Q: The target is a hemerythrin domain-containing protein from Candidatus Sysuiplasma superficiale, and the binder is a nanobody, numbered sequentially rather than by an antibody scheme.

Target: MIVSEEKMKDEHRKMEADLRELRNRISDGGDVLGLLSELEERLKNHIYVEEEILFPSLTDEEENRIARGFEYEHAAILTLVDKIHRGISEGDMALALKKTESTLRLFSQHSRREEMTAYRSWTERTAGSGAKTERSFAGSLPKDWKCRFFRDRGA

Starting nanobody: QVQLVETGGGLVQPGGSLKLSCAASGSISDDDMMGWYRQAPGKQRELVATMFLGSLIYSEDSVKGRFTISRDNAKNTVYLQMNSLKPEDTAVYYCNAQIFDRPGGDYWGQGTQVTVSS

Backbone model:
């Protein structure tokens, strides 16, 4: 699979749409757990590609500082998704709805900043060719995978 | 609407300490992203430290080990403890609150001057 700026942006739009659909299903009823599980898997694979493929190619000191900020936001987004899961499992749908709205707003702001900064720099460094990876956006991650922020704090 | 008021800035010698406070006019919670930014003369505003969701804390590398962000939700206040201050820490320090459960939930204080000079 070739990972490109265009594919990464498409993933952002897909996850935003999934978050909006999740918000609707929480409000109106419907299959929330299936959608949430698919969204969470896609989100984790997307973050893996960013942190393990895209961000390491950014060697400039300012770019590295920006990438560490994005890694913090990845941890925040994943924590919010865990809180959505908890709200649903406990039958607290008002909490689940509130956390879904917070996730959508944070993710949308985060995604735009990635597209304007890290993705632009990465595209320039790869001359628009992207990168090859065996990882797919719907693949399984290692059982013990954690985003960089949580791995670094756990070390 | 949330109003943020920073206090605790001032003039301090290198190696000194200051504690900044940011009082919010409304209730803040662990679900609100609270942060400190700074802007030195001729430079862009940069993140110093932020906290979110109770336990998620990030600090810029240049201040790690020297600056500590904390909050007291009962007082609607966020703090920045600044130790081992250096001349390069001289800046206007701004408090920020990001409230994600509604549109336009990004609020800034007016700033407080910190000057580190011998």
């Amino acid at each position: 699979m070739i990972v490109s700026e265009e594919k990464m942006k498409d993933e952002h739009r897909k996850m935003e749409a999934d978050l909006r659909e999740l918000r609707n299903r929480i409000s109106d009823g419907g299959d929330v757990l299936g959608l949430l599980s698919e969204l969470e898997e896609r989100l984790k694979n997307h973050i893996y590609v960013e942190e393990e493929i895209l961000f390491p190619s950014l060697t400039d000191e300012e770019e590295n500082r920006i990438a560490r900020g994005f890694e913090y936001e990845h941890a925040a987004i994943l924590t919010l998704v865990d809180k959505i899961h908890r709200g649903i499992s406990e039958g607290d749908m008002a909490l689940a709805l509130k956390k879904t709205e917070s996730t959508l707003r944070l993710f949308s702001q985060h995604s735009r900043r990635e597209e304007m900064t890290a993705y632009r720099s990465w595209t320039e460094r790869t001359a628009g060719s992207g990168a090859k990876t065996e990882r797919s956006f719907a693949g399984s991650l290692p059982k013990d995978w954690k985003c960089r922020f949580f791995r670094d704090r756990g070390a | 609407q949330v109003q943020l008021v920073e206090t605790g800035g001032g003039l301090v010698q290198p190696g000194g300490s200051l504690k900044l406070s940011c009082a919010a006019s409304g209730s803040i919670s662990d679900d609100d992203m609270m942060g400190w930014y700074r802007q030195a003369p001729g430079k862009q505003r940069e993140l110093v430290a932020t906290m979110f969701l109770g336990s998620l804390i990030y600090s810029e590398d240049s201040v790690k080990g020297r600056f500590t962000i904390s909050r007291d939700n009962a007082k609607n206040t966020v703090y920045l403890q600044m130790n081992s201050l250096k001349p390069e820490d001289t800046a206007v320090y701004y408090c920020n609150a990001q409230i994600f459960d509604r549109p336009g939930g990004d609020y800034w204080g007016q700033g407080t001057q910190v000057t580190v000079s011998s």

How does this design sit?

A: All structures and binding outcomes here are computational estimates, and none has been measured. The nanobody lies across target helices. In its CDR2 loop, T50, F52, L53, L56 and Y58 cover a patch including target Y72, A76, T79 and L80. In CDR3, F100 rests on target S102, R105 and L106. Binder D31, E60, D61 and D101 form salt bridges with target K99, R65, R68 and K98, respectively. This design is the first reference, the best so far, on which mutants are built and judged.

Q: Does the F100Y mutant retain, exceed or fall short of the reference's binding?

A: It is predicted to retain it, and the reference stays. Tyrosine keeps the packing on target S102, R105 and L106 and the backbone hydrogen bond to R105, so its hydroxyl seems tolerated without adding much. Some contacts shift elsewhere, including loss of binder E60's salt bridge.

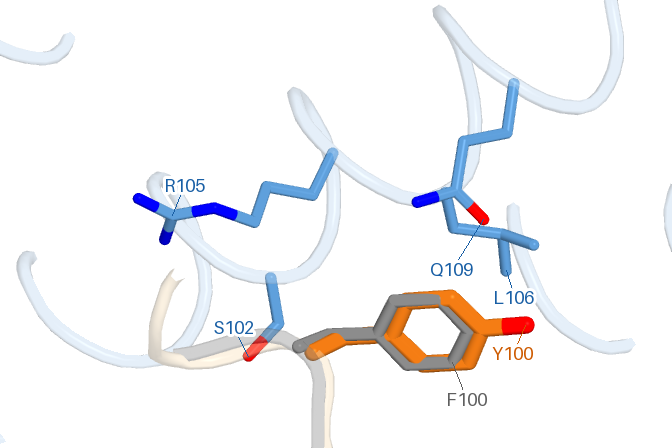
F100Y is shown with the old side chain in gray, the new in orange, and target S102, R105, L106 and Q109 in blue. Throughout, dashed lines are the polar contacts of just the one model drawn; a bond that most other predictions lack is treated as absent in the text.

Q: Do M33R and S55N together strengthen or weaken the complex?

A: They strengthen the modelled complex, and this mutant becomes the reference. In CDR1, M33 only grazes target Y72, whereas R33 packs against it and forms a salt bridge with target E73. In CDR2, S55 brushes target R153, while N55 has no lasting contact. Arginine's reach and charge are the likelier cause, but the mutations are not separated.

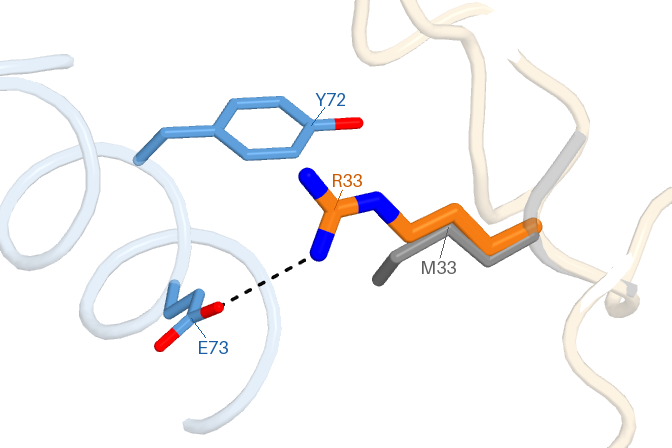
M33R is shown beside target Y72 and E73.

Q: Tell me whether the mutant with L56P and F100I gains or loses affinity.

A: It loses a great deal of predicted affinity, and no reliable pose emerges to show new contacts. In the reference, L56 nestles among target Y72, A75, A76, F149 and F150, with a backbone hydrogen bond to Y72. Proline may distort that backbone, and isoleucine may fit poorly where the F100 ring lies, but the blame cannot be divided.

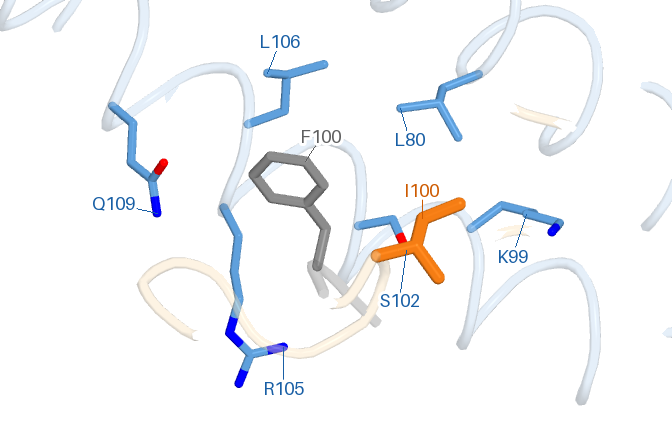
F100I is overlaid on the reference pose near target S102, R105 and L106.

Q: Evaluate R33I with L56S: better binder, worse binder or equivalent?

A: A far worse binder by prediction, and it cannot be placed with confidence. Isoleucine cannot replace R33's salt bridge to target E73, and serine is small and polar for L56's hydrophobic surroundings. Either could contribute.

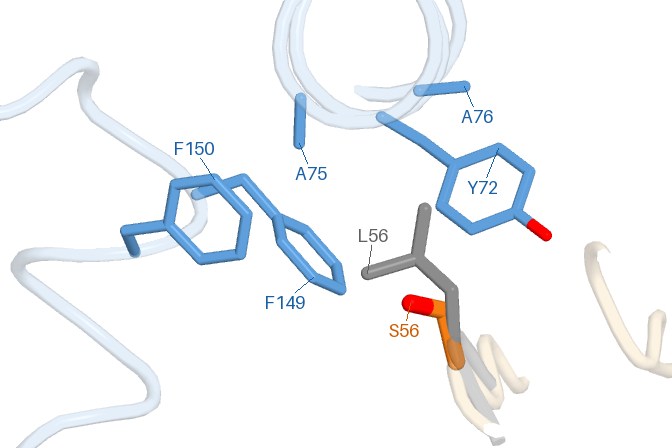
L56S is overlaid on the reference pose among target Y72, A75, A76, F149 and F150.

Q: True or false: D101A would boost affinity for the target.

A: False; computed affinity drops sharply. In the reference's CDR3, D101 packs against target K98, pairs with its charge and makes a backbone hydrogen bond to target S102. Alanine only skims this area, and binder R33 also loses its packing on target Y72. The aspartate probably anchors the loop.

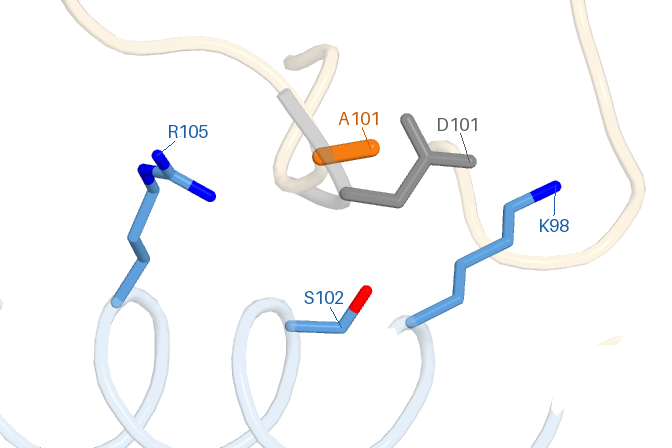
D101A is shown with target K98, S102 and R105.

Q: Give a verdict on R33N with L53D: tighter, looser or the same?

A: Looser, in the prediction. N33 touches and hydrogen-bonds to target Y72 but lacks the bridge to E73. D53 trades leucine's packing on target A76, T79 and L80 for a salt bridge with K83. The new polar contacts apparently fail to repay the combined losses.

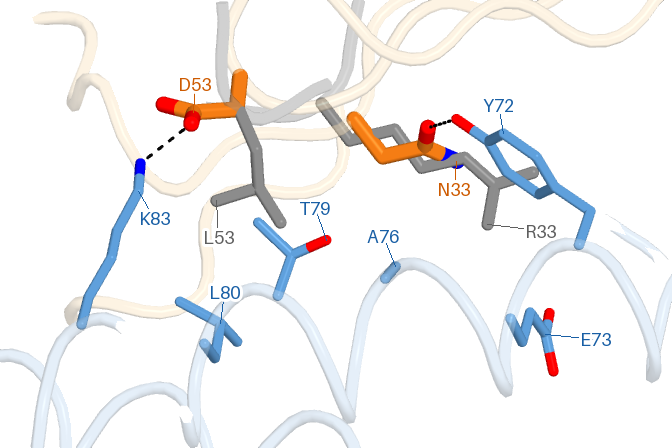
L53D and R33N are shown with target Y72, E73, A76, T79, L80 and K83.

Q: Does D101T retain, exceed or fall short of the reference's binding?

A: Its predicted binding falls short. Threonine still leans on target K98, but the salt bridge and the backbone hydrogen bond to target S102 disappear. The remaining packing may explain why it suffers less than alanine, while both results suggest that the negative charge matters.

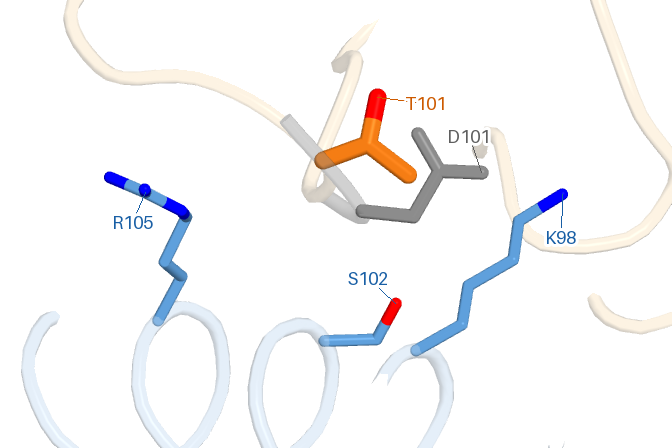
D101T is shown with target K98, S102 and R105.

Q: Does Y58W strengthen or weaken the complex?

A: It weakens the modelled complex. In CDR2, Y58 lies against both target Y72 and F149, while tryptophan keeps only Y72. Binder P103 also loses contact with target R105. The larger ring may be an awkward fit between the target's aromatics.

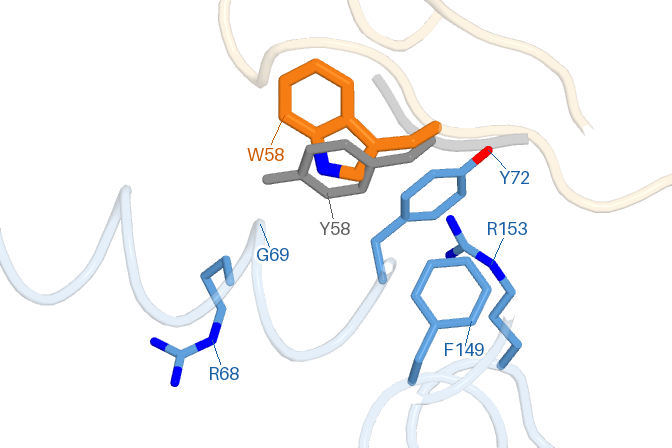
Y58W is shown near target R68, Y72, F149 and R153.

Q: Tell me whether F52L gains or loses affinity.

A: It is predicted to lose affinity heavily. In the reference, F52 touches target A76 and L106. Leucine gives up both for packing and a backbone hydrogen bond at target Y72, and binder R33, F100 and D101 each shed some of their earlier packing. A shorter, branched side chain may fill this space poorly and unsettle its neighbours.

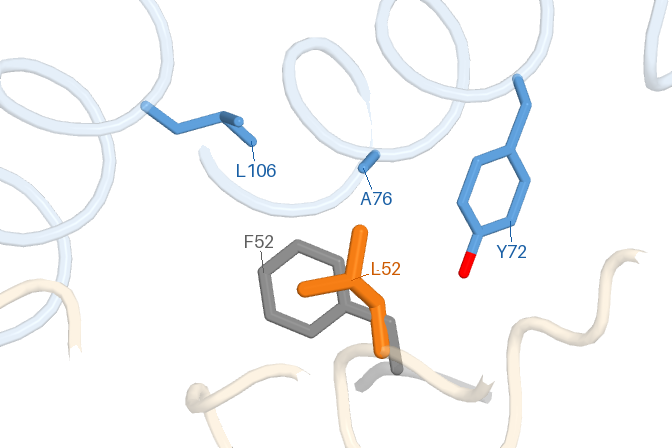
F52L is shown with target Y72, A76 and L106.

Q: Evaluate F100P: better, worse or equivalent?

A: A much worse binder, as computed. Proline still touches target R105 but loses the backbone hydrogen bond to it and the packing on S102 and L106. Binder F52 and P103 lose contacts too. Proline lacks both an aromatic ring and a backbone NH, so it plausibly harms coverage and loop shape together.

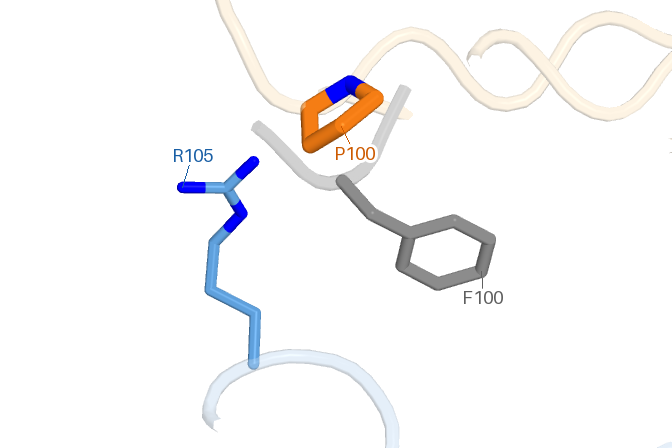
F100P is shown by target R105, with the old binder overlaid on the new pose.

Q: True or false: L53R with I57L would boost affinity.

A: False; expected affinity falls steeply, with no dependable pose. L53 covers the largely nonpolar target patch of A76, T79 and L80, whereas its CDR2 neighbour I57 only grazes target Y72, F149 and R153. Placing a positive charge on that patch, near target K83, is the likelier problem, though I57L is not ruled out.

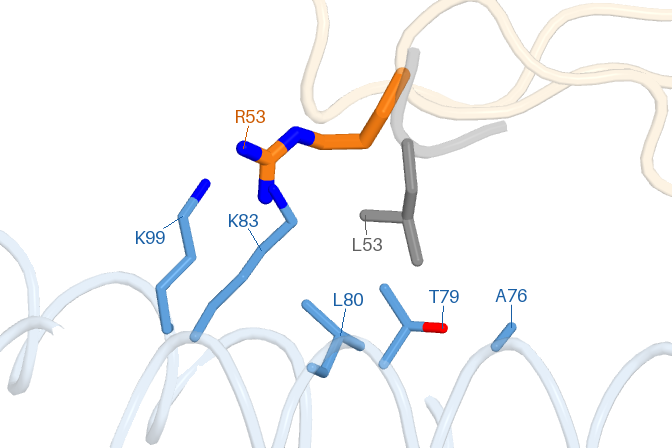
L53R is overlaid on the reference pose near target A76, T79, L80 and K83.

Q: What is the verdict on L53K with L56I: tighter, looser or the same?

A: Far looser by prediction, and the placement is too uncertain to give contacts. Lysine again brings charge to L53's patch, while isoleucine branches closer to the backbone than L56 and may fit differently against target Y72 and its neighbours. Their separate effects are unknown.

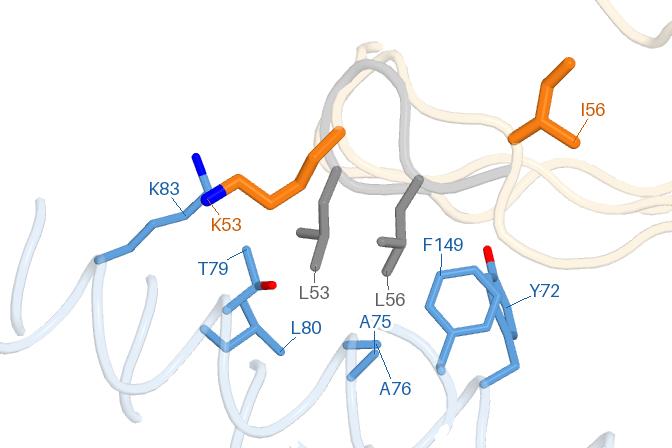
L56I and L53K are overlaid on the reference pose near target Y72, A76, T79, L80 and F149.

Q: Does R33K with P103E retain, exceed or fall short of the reference's binding?

A: It roughly retains the predicted binding, so the reference stands. K33 only brushes target Y72 and E73, without arginine's salt bridge, and in CDR3, E103 scarcely meets target R105, where proline packs. The contacts do not explain the tie, which cautions against calling that bridge essential.

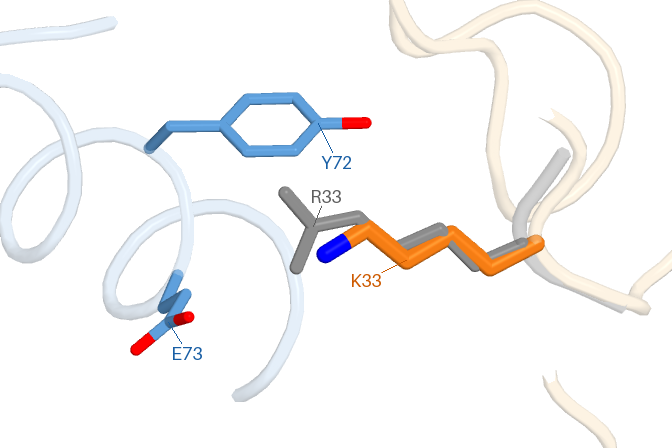
R33K is shown beside target Y72 and E73.

Q: Do Y58W and F100L together strengthen or weaken the complex?

A: They are predicted to weaken it. W58 again misses target F149. L100 keeps the backbone hydrogen bond to target R105 but loses the ring's packing on S102, R105 and L106. Since Y58W is already unfavorable alone, leucine's share is unclear.

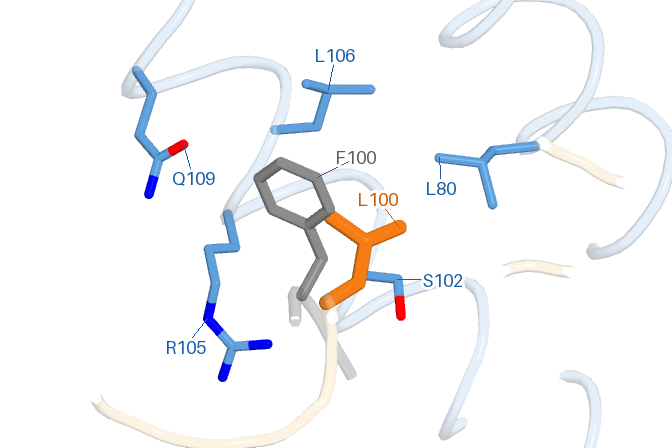
F100L is shown near target S102, R105, L106 and Q109.

Q: Tell me whether F52M gains or loses affinity.

A: It gains predicted affinity and becomes the reference. Methionine lets go of target L106 but keeps A76, adding packing and a backbone hydrogen bond at Y72. Binder Y58 also regains target R68. Leucine makes the same kinds of contact with Y72 yet fares badly, so the advantage may lie in a flexible, unbranched chain that reaches Y72 and A76 together.

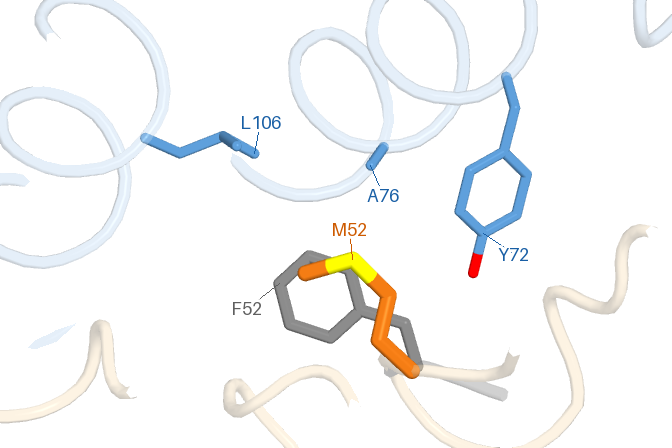
F52M is shown with target Y72, A76 and L106.

Q: Which design is best overall?

A: The one carrying M33R, F52M and S55N. Its predicted binding is far better than the starting design's, and its interface is modelled with confidence.

Final nanobody: QVQLVETGGGLVQPGGSLKLSCAASGSISDDDRMGWYRQAPGKQRELVATMMLGNLIYSEDSVKGRFTISRDNAKNTVYLQMNSLKPEDTAVYYCNAQIFDRPGGDYWGQGTQVTVSS

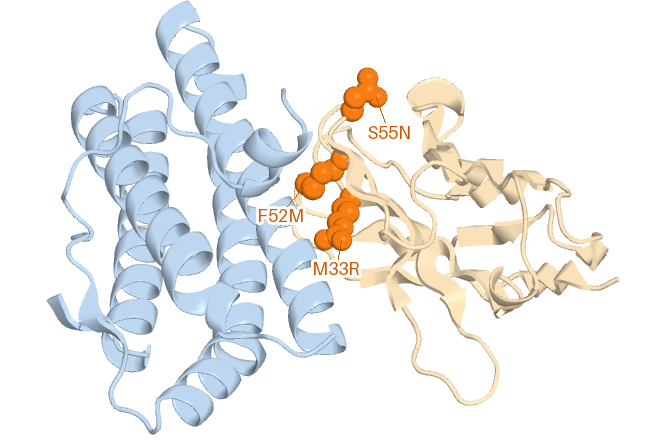
The final complex is shown with the target in pale blue, the binder in pale orange, and the side chains from M33R, F52M and S55N as orange spheres.

Q: What does this target want from a binder?

A: The predictions favor a closely fitting, largely hydrophobic CDR2: M52 against target Y72 and A76, L53 on A76, T79 and L80, L56 among Y72, F149 and F150, and Y58 spanning Y72 and F149. Support for the leucines comes only from paired mutations. In CDR3, they favor phenylalanine or tyrosine at 100, over target S102, R105 and L106, and aspartate at 101, facing target K98. At binder position 33, a long, positive side chain appears to suit target Y72 and E73.

They disfavor leucine at binder position 52, tryptophan at 58, proline at 100, and alanine or threonine at 101. Mutants with a charge at 53 or a replacement for L56 also fare poorly, though always alongside another change.